Variants of a minibinder against an actinomycete cyclophilin-like domain

The starting design is a 72-residue helical minibinder that sits with its first helix and the following loop against a cyclophilin-like domain-containing protein from Actinomycetes. The target sequence may represent one domain of that protein.

Target sequence: MSATRVRLSTPDAEIVVRTADNPTSRDFVAKLPLTLTFEDFAGKEKISHLPERLTTGGSPGSVTRNGALIYYKPCSHLGFYYNADGGHDDDVITIGDIESGMRQLDHLEQGPVTVEVIE

Starting design: GLSRELRNKMRKLRSPEYSKEKQLEIIKSLKETATKEELKEFIEVFKSSKPPEDVAIKQEDVIAMLEAKVNQ

All structures and binding outcomes described here are predictions, unsupported by experimental affinity measurements.

In helix 1 of the binder, R7, M10 and R11 gather around target F41, while N8 and R11 meet target Y72. Salt bridges join binder R4 and R7 to target D85, binder R11 to target E45, and binder R14 to target E39. The binder loop from S15 to Y18 runs past target H49, R53, P74 and C75. Farther along the binder, V45 in helix 3 touches target A42, and loop residue S49 hydrogen bonds to the backbone of target D40. Each variant is made from, and compared with, the parent sequence, meaning the best design at that point. Replacements always refer to the binder.

(1) Y18G is computed to be unfavorable. The tyrosine rests against target P74, whereas glycine makes no lasting contact. Neighboring binder E17 also loses its hydrogen bond to target H49 and its contact with target C75, which suggests that the loop becomes less well positioned. New links from binder R4 to target H88 and D89 do not compensate.

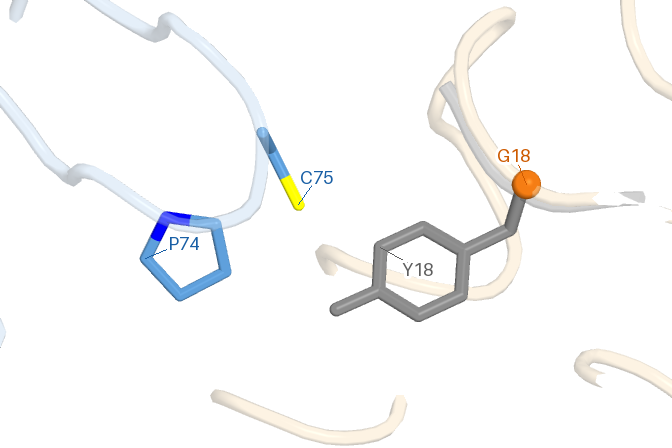
Y18G beside target P74 and C75, with the old side chain in gray, the new residue in orange and target residues in blue. These views use one predicted model apiece and draw its polar contacts as dashes; only those that persist from model to model count as bonds in the text.

(2) With R7D and S49N together, predicted affinity decreases sharply. In the parent sequence, R7 lies against target F41, A42 and K44 and pairs with target D85, while S49 bonds to the target backbone. The variant cannot be placed reliably on the target. Repulsion between the new aspartate and target D85 is a plausible cause, although the effects of the two replacements cannot be separated.

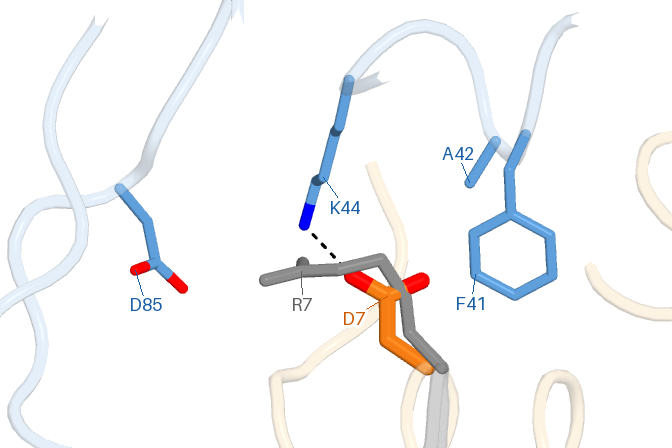
R7D with target F41, A42, K44 and D85.

(3) The combination of R7D and P16T underperforms by a wide margin in silico. Binder P16 ordinarily touches target H49 and may stiffen its loop, but no dependable binding mode emerges to show what threonine does there. Sharing R7D with variant 2 casts suspicion on an acidic residue facing this largely acidic surface, though R7D is not examined alone.

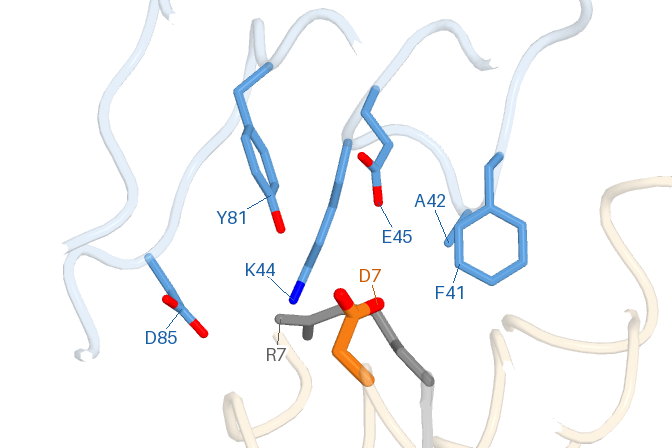
R7D among target F41, A42, K44, E45, Y81 and D85.

(4) S49Q makes the modelled interaction much stronger. Serine hydrogen bonds to the backbone of target D40; glutamine instead bonds to the backbone of target A42 and lies against target F41. Its longer, flexible side chain probably helps cover the aromatic ring while fitting a polar tip beside the backbone. S49Q is carried into the parent sequence.

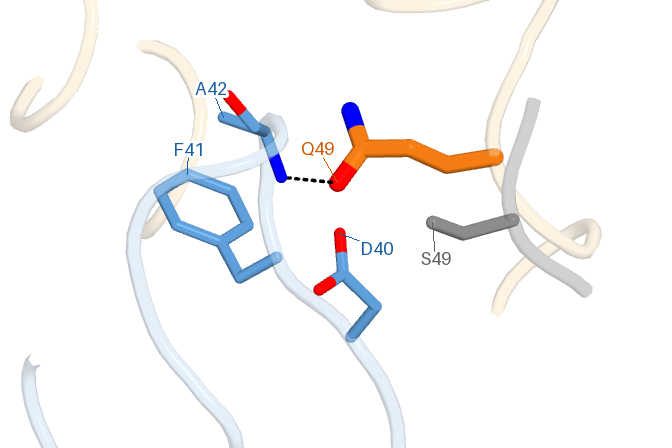
S49Q alongside target D40, F41 and A42.

(5) R11K is computed to be strongly unfavorable. Arginine at this helix 1 position contacts target F41 and Y72, forms a salt bridge with target E45 and hydrogen bonds to target Y81. The lysine variant has no well-defined position on the target. Retaining the charge is thus insufficient in this parent sequence, where the reach and broad hydrogen-bonding group of arginine may matter.

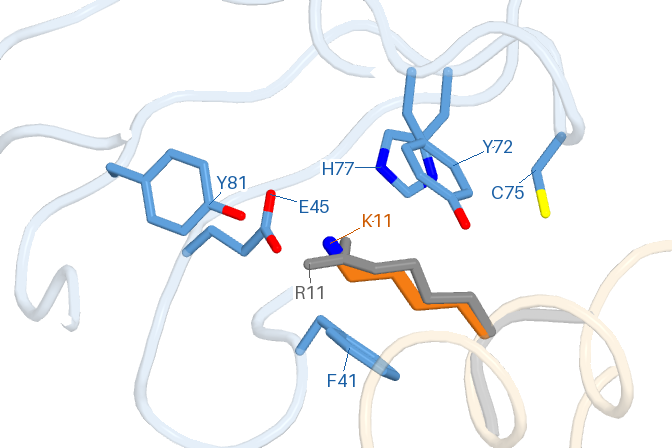
R11K laid onto the parent pose, with target F41, E45, Y72, C75, H77 and Y81.

(6) R4N leaves predicted affinity about the same. Near the start of helix 1, arginine pairs with target D85 and touches target G87 and D89. Asparagine exchanges these contacts for a hydrogen bond to target D89, apparently an even trade at the edge of the site. The parent sequence keeps R4.

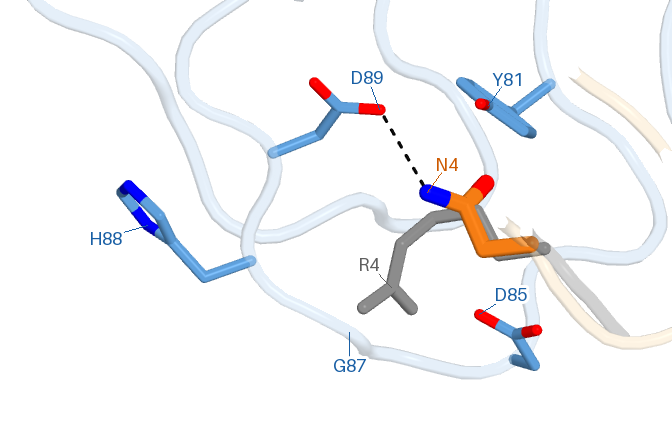
R4N near target Y81, D85, G87, H88 and D89.

(7) On replacement Y18S, the modelled interaction gets weaker. Serine does not maintain the contact that tyrosine makes with target P74. Since serine and glycine both fall short, loss of the ring against proline is a likelier common explanation than the flexibility of glycine alone.

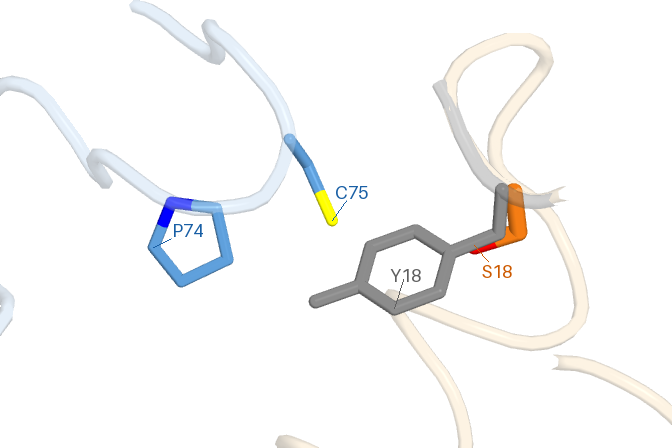
Y18S next to target P74 and C75.

(8) Q49Y markedly underperforms in silico. Tyrosine preserves both the contact with target F41 and the hydrogen bond to the backbone of target A42, so its own contacts do not explain the result. Elsewhere, binder R11 loses its bond to target Y81 and binder V45 leaves target A42, although binder R4 gains a salt bridge to target D89 and binder R7 meets target A42. The bulky ring may shift how the helices sit.

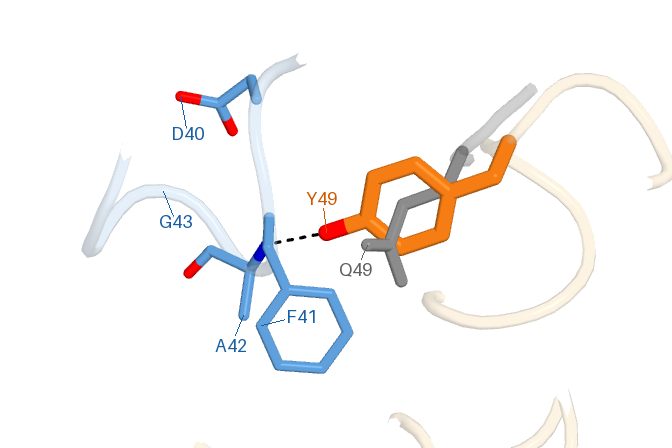
Q49Y with target D40, F41, A42 and G43.

(9) Predicted affinity decreases steeply with R11D, and the binder no longer has a trustworthy placement. Aspartate would bring negative charge toward target E45, the salt-bridge partner of the arginine. It is probably also too short to lie along target F41 and Y72.

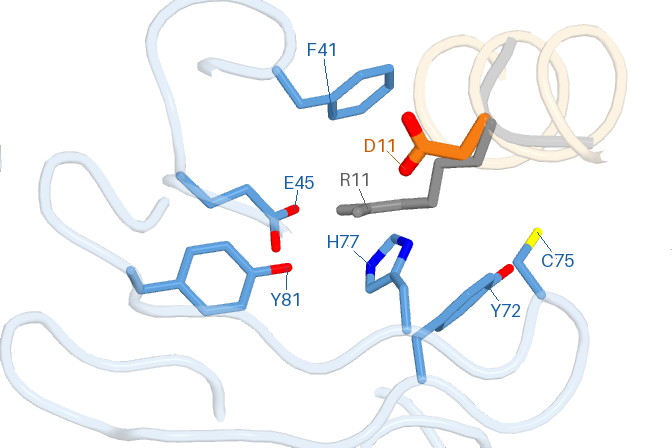
R11D superimposed on the parent pose, with target F41, E45, Y72, C75, H77 and Y81.

(10) R11Q makes the modelled interaction much weaker. Glutamine can donate hydrogen bonds but cannot replace the salt bridge from arginine to target E45. Its contacts are unknown because the complex is too uncertain, but the result suggests that a neutral polar side chain is a poor match for this site.

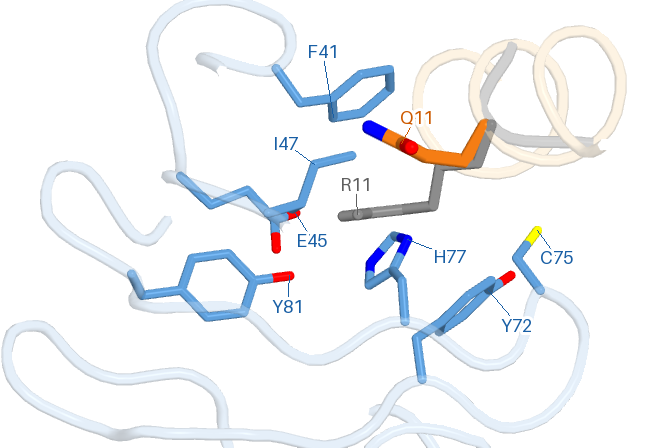
R11Q overlaid on the parent pose, with target F41, E45, I47, Y72, C75, H77 and Y81.

(11) Q49F is computed to be highly unfavorable. Phenylalanine touches target F41 and A42 but lacks the hydrogen bond of glutamine. As with Q49Y, binder R11 loses its bond to target Y81 and binder V45 parts from target A42; binder R4 also loses contact with target D89. The recurring pattern suggests that an aromatic ring at position 49 disturbs the surrounding interface.

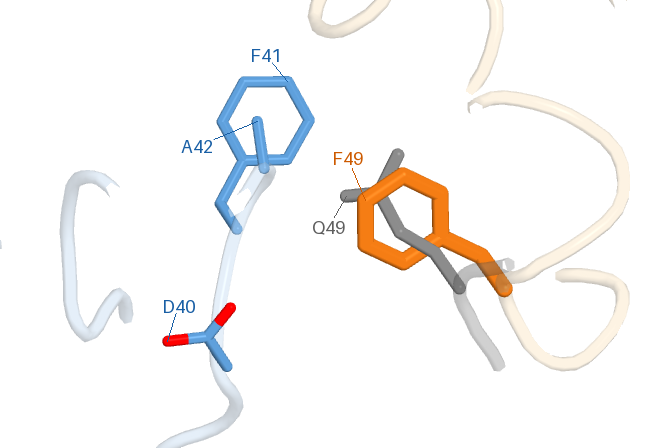
Q49F beside target D40, F41 and A42.

(12) With P52K, predicted affinity increases. The loop proline has no persistent contact with the target, whereas lysine reaches target E39 and forms a salt bridge. That glutamate already pairs with binder R14, so the gain probably comes from fuller charge complementarity at the rim of the site. P52K joins S49Q in the parent sequence.

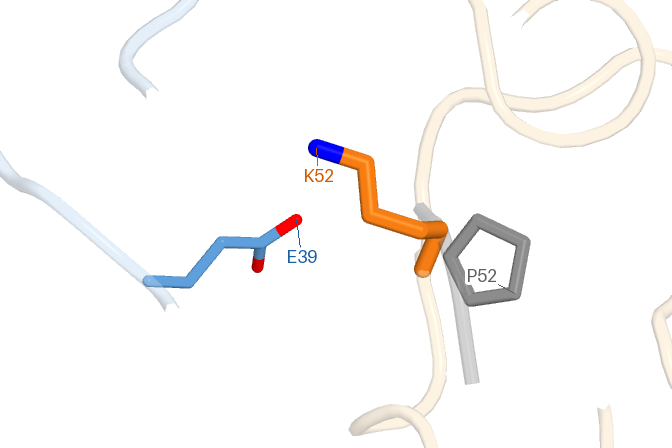
P52K and target E39.

(13) R14P combined with E17R underperforms severely in silico and yields no credible bound arrangement. In the parent sequence, R14 pairs with target E39, while E17 pairs with target R53, hydrogen bonds to target H49 and touches target C75 and S76. Proline removes a positive charge and may distort the end of helix 1, and arginine at position 17 would face a like charge. Either replacement, or both, could be responsible.

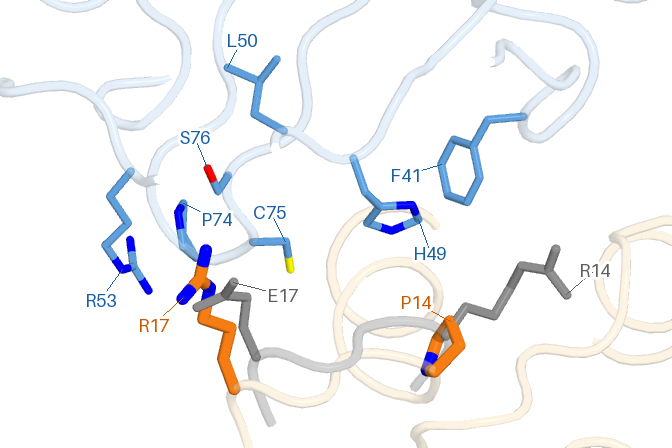
R14P and E17R with target F41, H49, L50, R53, P74, C75 and S76.

(14) When N8L and Q49S are made together, the modelled interaction gets far weaker, and the binder adopts a different pose. Binder position 8 leaves target Y72 and D89 for target E39 and H49, while position 49 moves from target F41 and A42 to target P74. These new contacts reflect relocation of the whole binder. Q49S undoes the favorable replacement of variant 4, but losing the hydrogen bond from binder N8 to target D89 may also contribute.

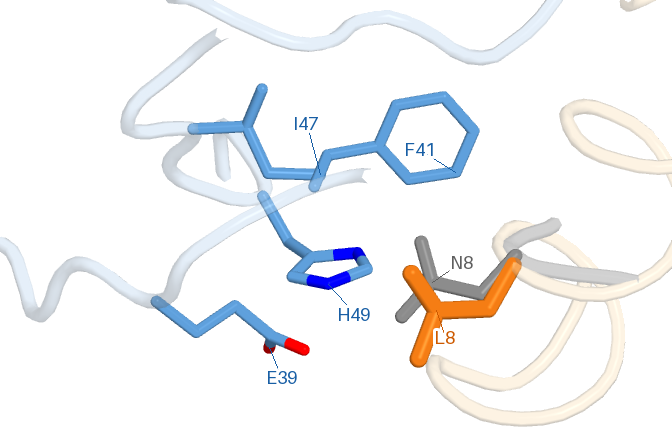
N8L with the parent binder laid onto the variant pose, near target E39, F41, I47 and H49.

(15) R11K, now in the parent sequence containing K52, again causes a large decrease in predicted affinity. No reliable complex shows whether lysine retains any of the contacts of arginine with target F41, E45, Y72 and Y81. The added salt bridge at the rim evidently does not offset this replacement.

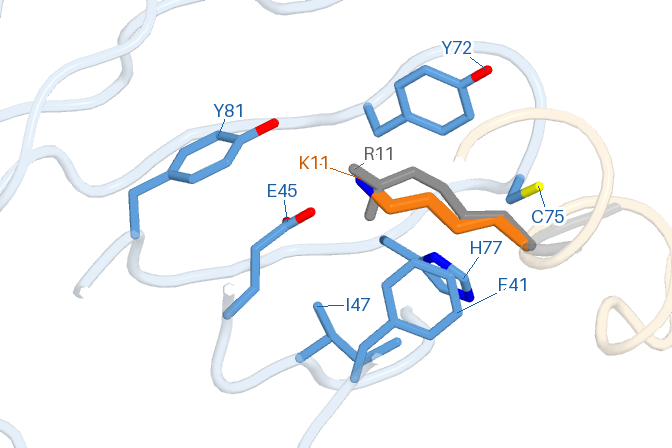
R11K placed on the parent pose, among target F41, E45, I47, Y72, C75, H77 and Y81.

(16) V45I is computed to be roughly neutral. Valine and isoleucine both touch target A42 from helix 3, and the extra carbon finds no new partner. Either branched hydrophobic side chain appears adequate, and V45 is retained.

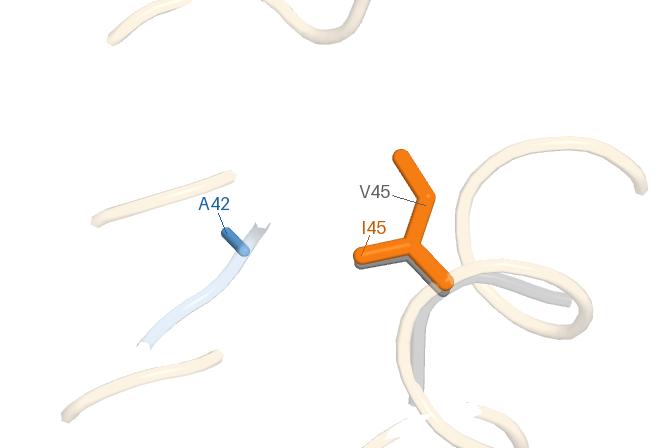
V45I next to target A42.

(17) R7L together with R11K outperforms the parent sequence in silico. Binder R7 pairs with target D85 but also lies close to the positive charge of target K44. Leucine gives up the salt bridge, removes that repulsion and nestles against target F41 and K44. Binder K11 keeps the contacts with target F41, Y72 and E45, loses the bond to target Y81 and adds contact with target H77. Because R11K alone is strongly unfavorable in the same parent sequence, its effect depends on position 7, a helical turn away. Leucine may seat the helix so that the shorter lysine can engage, but R7L is not examined alone, so whether lysine improves on arginine beside it is unknown. Both replacements are carried forward.

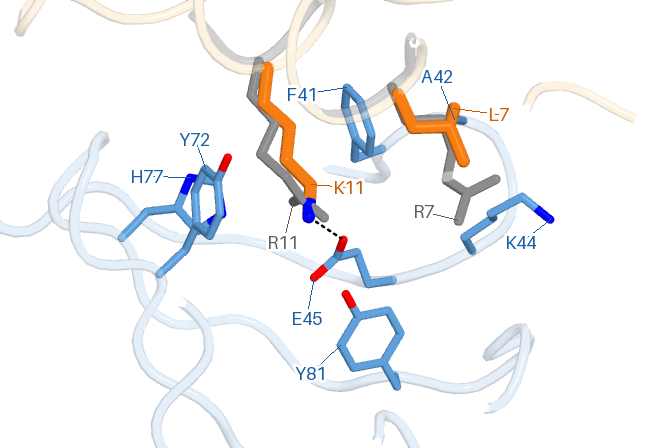
R7L and R11K with target F41, A42, K44, E45, Y72, H77 and Y81.

(18) E17K makes the modelled interaction weaker. Lysine stays against target C75 and hydrogen bonds to target S76, but forfeits the salt bridge to target R53 and the hydrogen bond to target H49. Binder R14 gains contact with target F41, and binder Y18 bonds to the backbone of target P74, without making up the difference. This basic patch of the target appears to prefer an acidic partner.

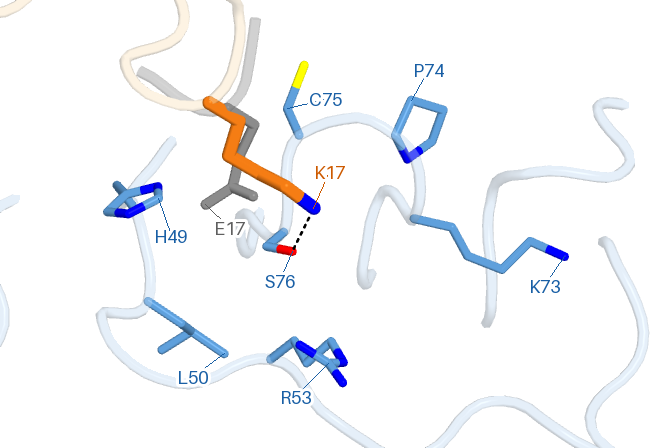
E17K amid target H49, L50, R53, K73, P74, C75 and S76.

(19) For N8F, predicted affinity decreases greatly. Asparagine hydrogen bonds from helix 1 to target Y72 and D89. Phenylalanine touches the same residues but bonds to neither, and probably covers polar groups without satisfying them. A new contact between binder R14 and target F41 does not recover the loss.

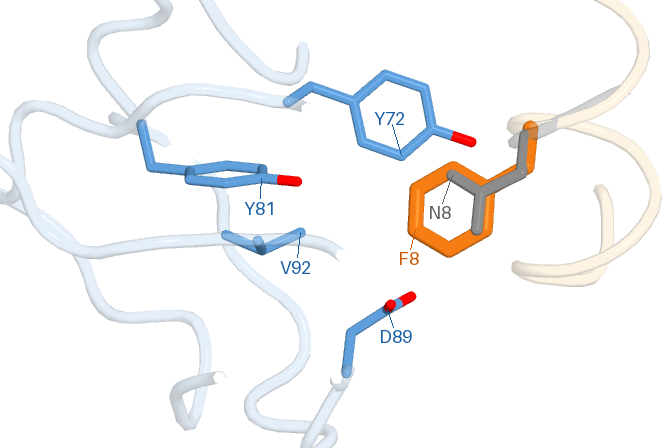
N8F near target Y72, Y81, D89 and V92.

The best design overall is variant 17, which carries R7L, R11K, S49Q and P52K. It far outperforms the starting design in silico, and its interface is predicted with confidence.

Final design: GLSRELLNKMKKLRSPEYSKEKQLEIIKSLKETATKEELKEFIEVFKSQKPKEDVAIKQEDVIAMLEAKVNQ

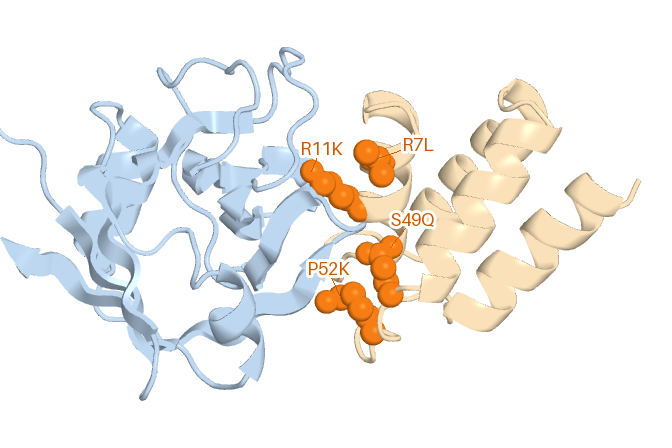
The whole final complex, with the target in pale blue, the binder in pale orange and side chains that differ from the start as orange spheres.

Taken together, the predictions favor a binder that surrounds target F41 with nonpolar surface and meets the nearby acidic residues with positive charge. Binder position 11 calls for a long, basic side chain directed at target E45: arginine serves beside R7, whereas lysine is favorable only together with L7 among these variants. Slender, polar glutamine is preferred at position 49, and lysine at position 52 joins R14 at target E39. The models also favor a hydrogen-bonding asparagine at position 8, glutamate at position 17 facing target R53, and tyrosine at position 18 against target P74. Positions 4 and 45 tolerate asparagine and isoleucine, respectively.

The predictions disfavor acidic or neutral residues at binder position 11, aromatic rings at positions 8 and 49, positive charge at position 17 and small residues at position 18. Aspartate at position 7 and proline at position 14 also look best avoided, although that evidence comes only from paired replacements.